Recognition of a Leucine-Responsive Regulatory Protein by a Minibinder

An exposed strand beside a helix poses two chemical problems at once: a partner must replace the water around the strand's polar backbone, and it must also fit the neighboring side chains. The target presenting this site is the leucine-responsive regulatory protein from Eubacteriales, and the binder is a 63-residue miniprotein. All structures and effects on binding described here come from prediction, not from laboratory measurement.

Target sequence: MTKKEKLVDLLRQDARLSNEQLAAMLDTSADDVAAMIAELEKSGMIIGYTAIINEEEFDRNSVCAFIEVRVSPEIQCGYDDVAAVIAQYDEVSSVYLMSGGYDLAVTIKGTNLRDVAMFVTDRLAPLGGVLSTTTHFILHRYKEKDKMFLKNTDERSLVSP

Starting binder sequence: SERFRRLLRALIDRFDELIERDKNNDDFEAHSVSLTLYRDGRARVIRRYSLGGRDIEEVVEIR

The two are predicted to dock like this:
């Protein structure tokens, strides 16, 4: 495993590690770490950094949505053009091309059911080439990007049905 | 619009009721609430759950 690959693995686990901490873990200098990170960012290996937020802690009415999008097979520009338009909406957190069942998987964050419903009805469903959308409202996020979401387990256990 | 208001009310009521039943009824397990919009203007609010081990799907058409 190369030093650069080890660096990526460390950042995948904790991107808030300092260059000094990373250097100690990789048995190298902080300047070498800084140079490798800059190279990974420039090459597009590292796309960006973000916090993963547990919105349920701030607002119990907070909802996220997973949306199936079916695209007309007769559209000239194909799935990529529809996906590119969808990806530019600020509400959209991910867009995936799917291998079957439906064409695009879209996730969004909204502050409530009204905002999600409004986004789908006003912005997503009317797009040219979109045959239908099916929005699934996420009841709870258990794990996302390798991070576990906390549940209020003080008052009940996680018991199977 | 009146159509959006009807859609929103149907969605909120069905979401809230499903969550409450899941919390308060051991024989009830919520699976999903979804909203489907078609190009031709049809809309559906769909709830899926199990009750006593039977899977149930409820569909409401919104005009």
């Amino acid at each position: 495993m190369t030093k650069k690959e080890k660096l990526v693995d460390l950042l995948r686990q904790d991107a808030r590690l300092s260059n000094e901490q990373l250097a100690a873990m990789l048995d190298t200098s902080a300047d070498d770490v800084a140079a490798m990170i800059a190279e990974l960012e420039k090459s597009g290996m590292i796309i960006g950094y973000t916090a993963i937020i547990n919105e349920e802690e701030f607002d119990r009415n907070s909802v996220c949505a997973f949306i199936e999008v079916r695209v007309s097979p007769e559209i000239q520009c194909g799935y990529d053009d529809v996906a590119a338009v969808i990806a530019q909406y600020d509400e959209v957190s991910s867009v995936y091309l799917m291998s079957g069942g439906y064409d695009l998987a879209v996730t969004i964050k909204g502050t409530n059911l009204r905002d999600v419903a409004m986004f789908v009805t006003d912005r997503l469903a009317p797009l040219g080439g979109v045959l239908s959308t099916t929005t699934h409202f996420i009841l709870h996020r258990y794990k996302e990007k390798d991070k576990m979401f906390l549940k209020n387990t003080d008052e009940r256990s996680l018991v199977s049905p | 619009s009146e159509r959006f208001r009807r859609l929103l009310r149907a969605l909120i009521d069905r979401f809230d009721e499903l969550i409450e039943r899941d919390k308060n009824n051991d024989d009830f397990e919520a699976h999903s609430v979804s909203l489907t919009l078609y190009r031709d203007g049809r809309a559906r609010v769909i709830r899926r759950y199990s009750l006593g081990g039977r899977d149930i799907e409820e569909v409401v058409e919104i005009r």

In the starting model, the binder's first strand pairs with the target strand running from Leu131 to Phe137, while its first helix lies against the target helix that includes Leu113 and Arg114. Each mutant is made from the current lead and compared with it. Residues named below with numbers of 60 or higher belong to the target, and the others to the binder.

1. F15N/L37Y/R39P alters three binder contacts. Phe15 rests on the target's Leu113, Phe137 and Leu139; Leu37 touches Val120, Thr121 and Ala125 and pairs with the Thr133 backbone; Arg39 hydrogen-bonds to the backbones of Leu127, Val130 and Leu131. The predicted effect is unfavorable for binding, and the starting design remains the lead. No reliable pose emerges. Proline lacks a backbone NH and tyrosine may crowd the leucine's site, but any of the three could be responsible.

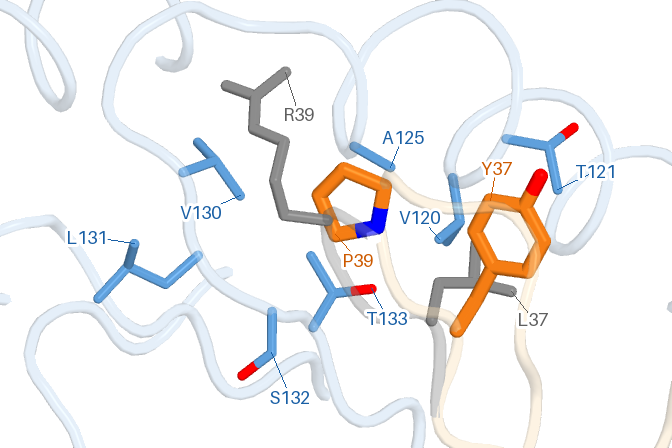
L37Y and R39P near target Val120, Thr121, Ala125 and Val130 to Thr133, with old side chains gray, new ones orange and target residues blue. Dashes in these pictures mark polar contacts in a single prediction; some don't hold up in repeat predictions, and the text doesn't count them.

2. L35H/R39E replaces binder Leu35, which pairs with the target's Thr135 backbone and leans on Phe137, together with Arg39. Modelling suggests poorer binding, and the mutant is set aside. Its placement is uncertain. Histidine brings polarity to a nonpolar contact, and glutamate cannot donate hydrogen bonds to backbone carbonyls as arginine can, so either might contribute.

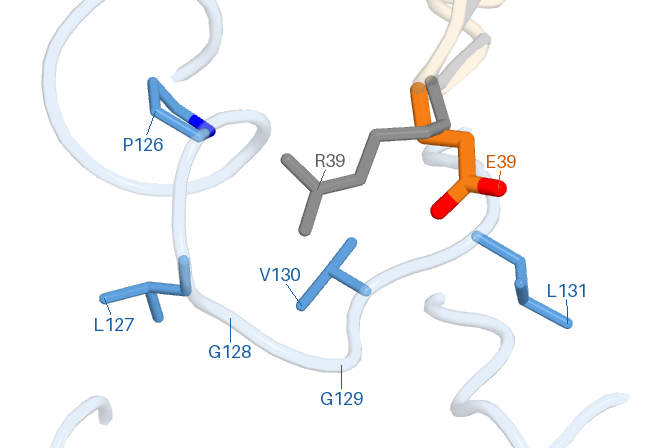
R39E beside the target stretch from Pro126 to Leu131.

3. L8R/I19L changes two residues of the binder's first helix: Leu8, which lies against target Arg114, and Ile19, which only grazes Leu139. The pair is predicted to render the binder less potent than the current lead and is dropped. No dependable complex is obtained. A new positive charge near Arg114 is a plausible cause, although it is not tested alone.

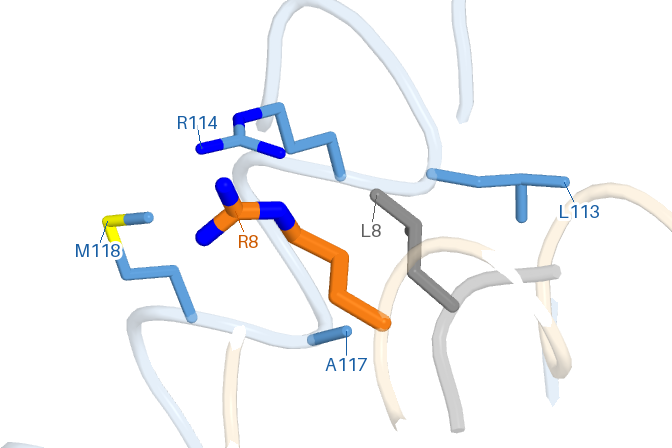
L8R laid onto the earlier design's pose, with target Leu113, Arg114, Ala117 and Met118.

4. K23R/A30V/Y38W involves binder Lys23, which has no steady partner, Ala30, which just reaches target Leu139, and Tyr38, which covers Ser132. The mutant is predicted to bind more tightly and becomes the current lead. Val30 now rests on Leu139, Trp38 still covers Ser132, and Arg23 lies against Arg60 despite their like charges. Along the binder helix, Arg5 gains a salt bridge to Asp122, Leu8 trades Arg114 for Thr121, Arg9 approaches Arg114, and Phe4 leaves Ala117 and Met118. Added contact surface may help, but the credit cannot be divided.

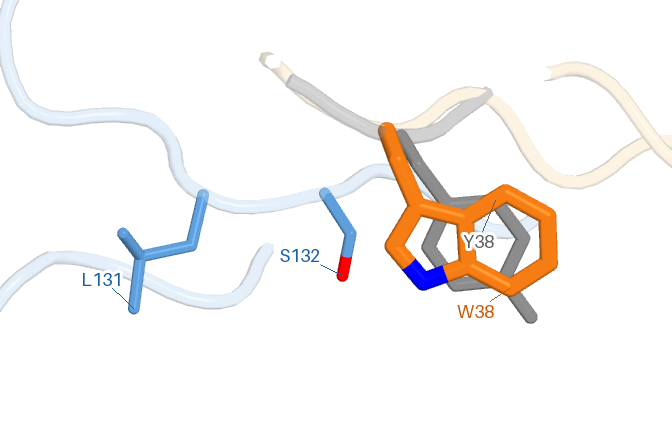
Y38W with target Leu131 and Ser132.

5. S34F/L37N replaces binder Ser34, which brushes target Thr135 and His136, and Leu37, which sits among Val120, Thr121 and Ala125. Predicted affinity is severely compromised, and the lead stands. The model finds no convincing pose. Asparagine is close to leucine in size, but its amide would give up water for a largely nonpolar site; the bulk of phenylalanine may add to the difficulty.

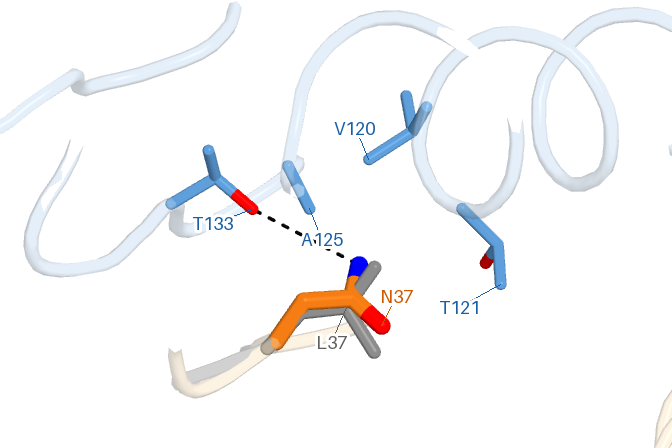
L37N with target Val120, Thr121, Ala125 and Thr133.

6. F15Y/T36I adds a hydroxyl to binder Phe15, which contacts target Leu113 and Phe137, and removes one from Thr36, which hydrogen-bonds to Thr134. Computed binding goes down sharply, so neither is kept. Without a trustworthy pose, the cause is unclear. The tyrosine hydroxyl may be poorly accommodated among nonpolar groups, and the share due to the lost threonine bond cannot be read from this pair.

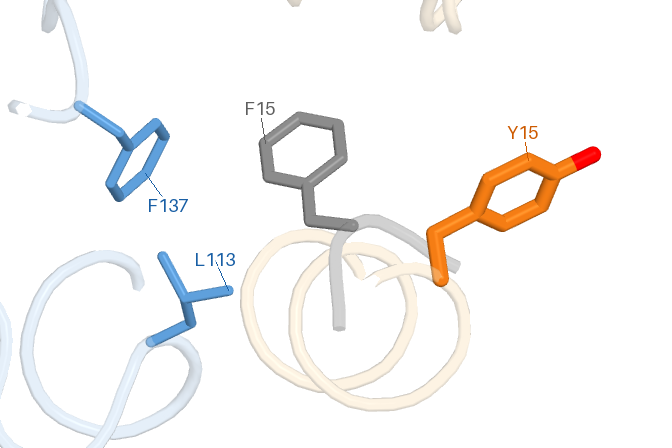
F15Y laid onto the earlier design's pose, with target Leu113 and Phe137.

7. I12R/V30L alters binder Ile12, which lies across target Leu113, Arg114 and Ala117, and Val30, the neighbor of Leu139. The computed effect on binding is unfavorable, and the lead is unchanged. The binder cannot be placed with confidence. Arginine is the likelier culprit, since it brings charge to a nonpolar patch beside another arginine, whereas leucine preserves the character of valine.

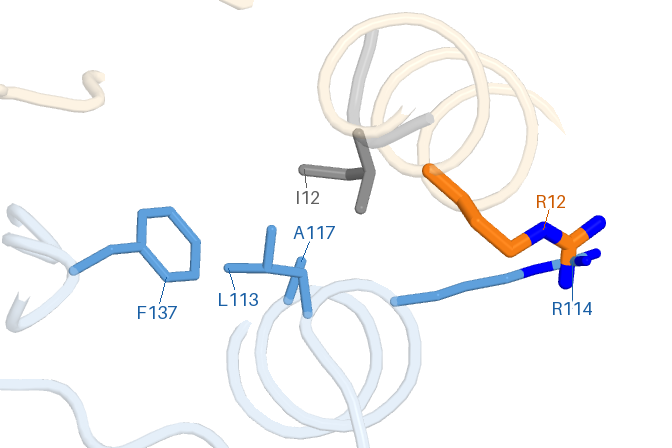
I12R laid onto the earlier design's pose, with target Leu113, Arg114, Ala117 and Phe137.

8. T36N/W38L changes the binder's hydrogen-bond partner for target Thr134 and the ring that covers Ser132. The prediction points to much poorer binding, and the mutant is discarded. No settled pose results. Asparagine lacks the beta-branching that suits a strand, and leucine offers less surface than tryptophan; either loss could matter.

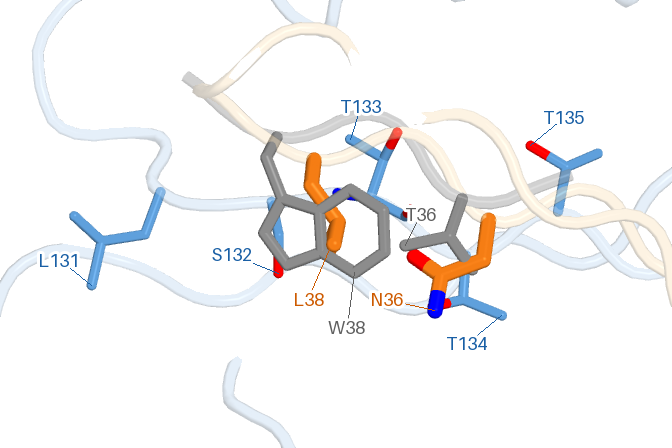
T36N and W38L along the target strand from Leu131 to Thr135.

9. R9G/I12M replaces binder Arg9, which touches target Met118 and the like-charged Arg114, and Ile12, which contacts Leu113, Arg114 and Ala117. The model indicates a more potent binder, which becomes the current lead. The Gly9 backbone hydrogen-bonds to Arg114, and Met12 keeps its predecessor's partners while reaching Phe137. Binder Leu8 moves from Thr121 to Ala117, Leu35 also meets Ala117, and Asp16 bonds to the Leu113 backbone, though Phe15 loses Phe137. Relief of repulsion and a more flexible nonpolar side chain probably allow a closer fit, but their effects are not separated.

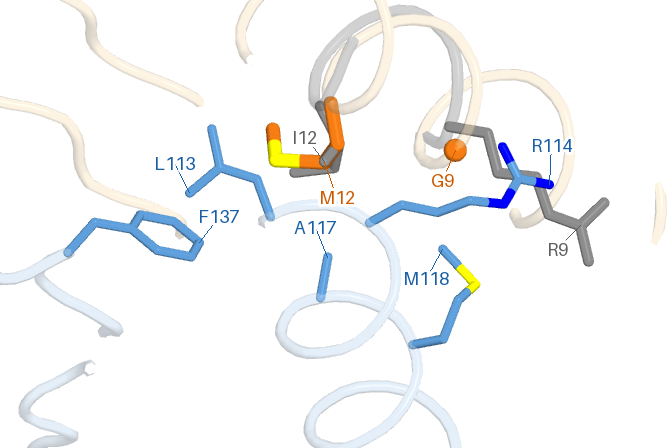
I12M and R9G with target Leu113, Arg114, Ala117, Met118 and Phe137.

10. D16M/H31R/L35E affects binder Asp16, bonded to the target's Leu113 backbone, His31, at the fringe of Leu139, and Leu35, which contacts Ala117. This variant is expected to bind less tightly than the current lead and is not retained. Met16 touches Asn61 and Leu113 without the hydrogen bond, Arg31 stays peripheral, and Phe15 loses Leu113. Glu35 preserves backbone pairing with Thr135 but loses Ala117, suggesting that pairing alone is insufficient when side-chain contacts are given up.

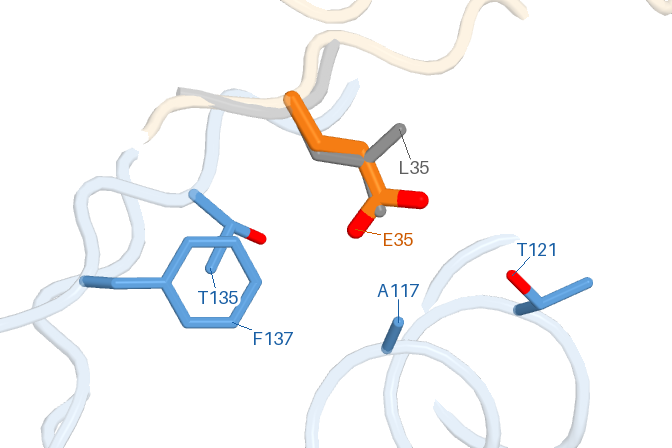
L35E with target Ala117, Thr121, Thr135 and Phe137.

11. L7E/V33I changes binder Leu7, which has no steady target contact, and Val33, which meets Phe137 through both backbone and side chain. Predicted affinity is improved, and the mutant takes over as lead. Glu7 remains off the interface, while Ile33 keeps both interactions and also reaches Leu113. One extra carbon plausibly fills a nonpolar gap while preserving beta-branching, although an indirect benefit from Glu7 is possible.

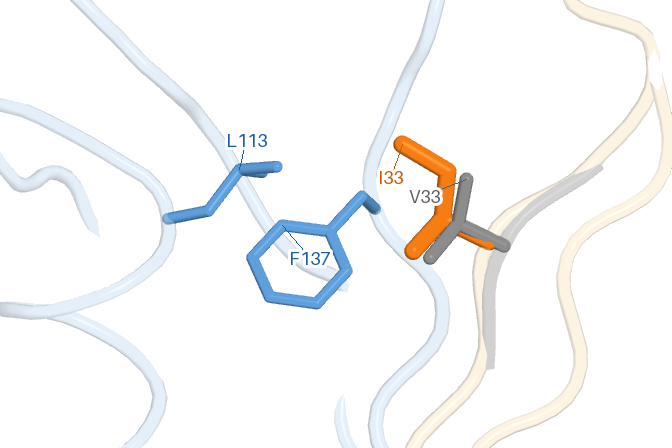
V33I with target Leu113 and Phe137.

12. D16A/T36I removes two hydrogen-bonding groups from the binder: Asp16 engages the target's Leu113 backbone, and Thr36 engages Thr134. Modelled binding falls steeply, and the lead is retained. No credible pose remains. Backbone NH groups at the start of a helix, where Leu113 sits, welcome a carboxylate, so losing the aspartate may be costly. The accompanying T36I prevents a firm assignment.

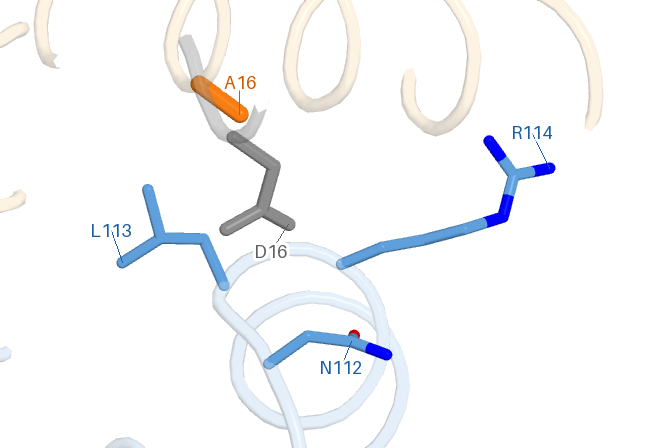
D16A with target Asn112, Leu113 and Arg114.

13. D16N/L37A neutralizes binder Asp16, the partner of target Leu113, and shortens Leu37, which contacts Val120, Thr121 and Ala125. The effect is predicted to be unfavorable for binding, and both replacements are dropped. Asn16 only skims Asn61 and Leu113, Ala37 keeps just its backbone bond to Thr133, and Asp13 loses contact with Arg114. New contacts from binder Leu8, Arg23 and Arg39 apparently do not compensate for the lost hydrogen bond and the vacated nonpolar site.

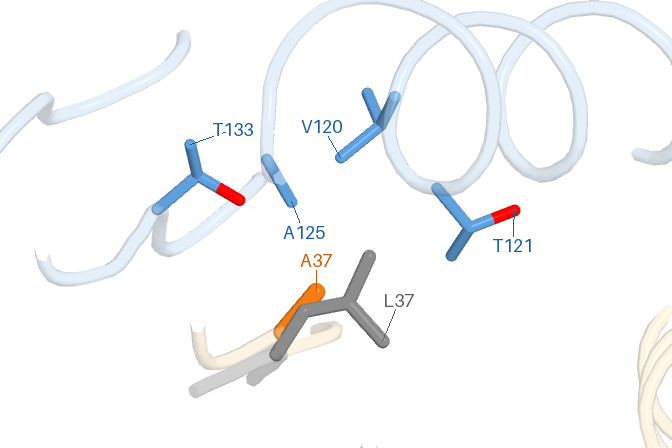
L37A with target Val120, Thr121, Ala125 and Thr133.

14. M12K/D13G/R39Y replaces binder Met12, on target Leu113, Arg114 and Ala117; Asp13, salt-bridged to Arg114; and Arg39, which pairs with and leans on Leu131. Calculation suggests far poorer binding, leaving the lead in place. The complex has no well-defined pose. Adding a cation while removing an anion near Arg114 is a likely liability, though glycine may also loosen the helix and tyrosine may fit poorly.

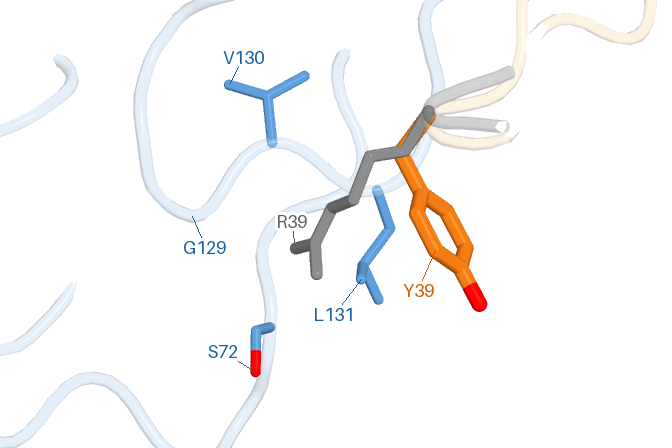
R39Y with target Ser72, Gly129, Val130 and Leu131.

15. V30L/S32A/S34I modifies the binder's first strand, where Val30 contacts target Leu139, Ser32 barely reaches it, and Ser34 skirts Thr135 and His136. The replacements are expected to render the binder more potent, and all three pass into a new lead. Leu30 stays on Leu139, Ala32 remains marginal, and Ile34 now lies against His136. Isoleucine may help by favoring the strand and covering the ring. The presence of V30L here also suggests that I12R was the liability in mutant 7.

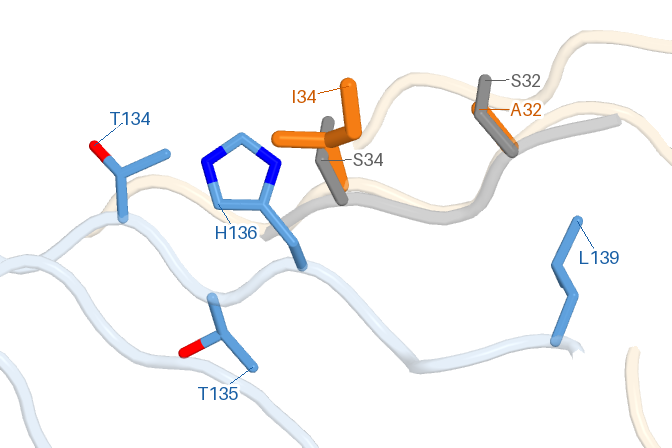
S34I and S32A with target Thr134, Thr135, His136 and Leu139.

16. D27N/T36I/V59I combines two binder positions lacking steady target contacts, Asp27 and Val59, with Thr36, the partner of target Thr134. The variant is predicted to bind about as tightly as the current lead, which is kept. Asn27 and Ile59 stay clear of the target, Ile36 only grazes Thr133 and Thr134, and the Arg23–Arg60 and Ile34–His136 contacts lapse. The threonine hydrogen bond thus seems dispensable here, pointing toward F15Y and D16A in mutants 6 and 12, although those had different backgrounds.

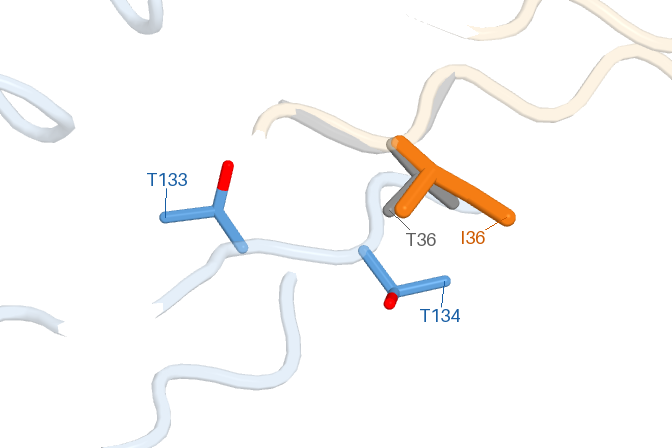
T36I with target Thr133 and Thr134.

17. N25D/L30V changes binder Asn25, a loop residue without a steady partner, and returns Leu30, on target Leu139, to valine. Computed affinity is compromised, so the lead stands. Val30 still touches Leu139, and Asp25 makes no steady contact. Binder Arg23 gains a bond to the Arg60 backbone, but Arg5 loses Met118 and Asp16 loses its bond to Leu113. The local contacts do not explain these distant shifts.

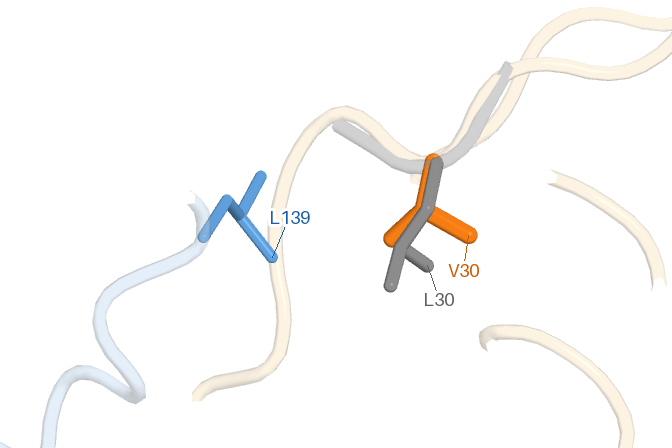
L30V with target Leu139.

The best design overall is mutant 15, which carries L7E/R9G/I12M/K23R/A30L/S32A/V33I/S34I/Y38W relative to the start. It is predicted to bind far better than the starting design, and its interface is modelled with confidence.

Final binder sequence: SERFRRELGALMDRFDELIERDRNNDDFELHAIILTLWRDGRARVIRRYSLGGRDIEEVVEIR

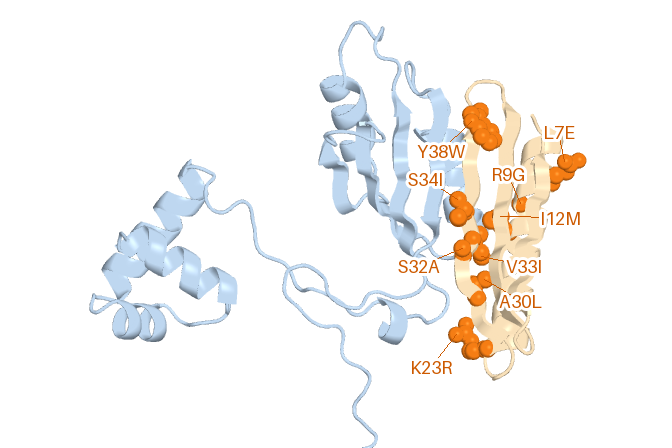
The whole final complex, with the target pale blue, the binder pale orange and side chains that differ from the start as orange spheres.

The predictions favor a binder strand whose positions 33, 35, 37 and 39 pair with the backbones of target Phe137, Thr135, Thr133 and Leu131. The preferred side chains are isoleucine at 33 against Phe137, leucine at 35 against Ala117, leucine at 37 among Val120, Thr121 and Ala125, and arginine at 39. Leu30, Ile34 and Trp38 add cover over Leu139, His136 and Ser132, while position 36 can accept threonine or isoleucine in the final background.

On the binder helix, the models favor nonpolar residues at 8 and 12, glycine at 9 and retention of Phe15. Around them, Asp13 pairs with target Arg114, Asp16 with the Leu113 backbone, Arg5 with Asp122 and Glu20 with Arg60. Because replacements were made in groups, these preferences remain inferences. The predictions weigh against positive charge facing Arg114, polar residues at 35 or 37, a much smaller or bulkier residue at 37, and loss of the carboxylate at 16.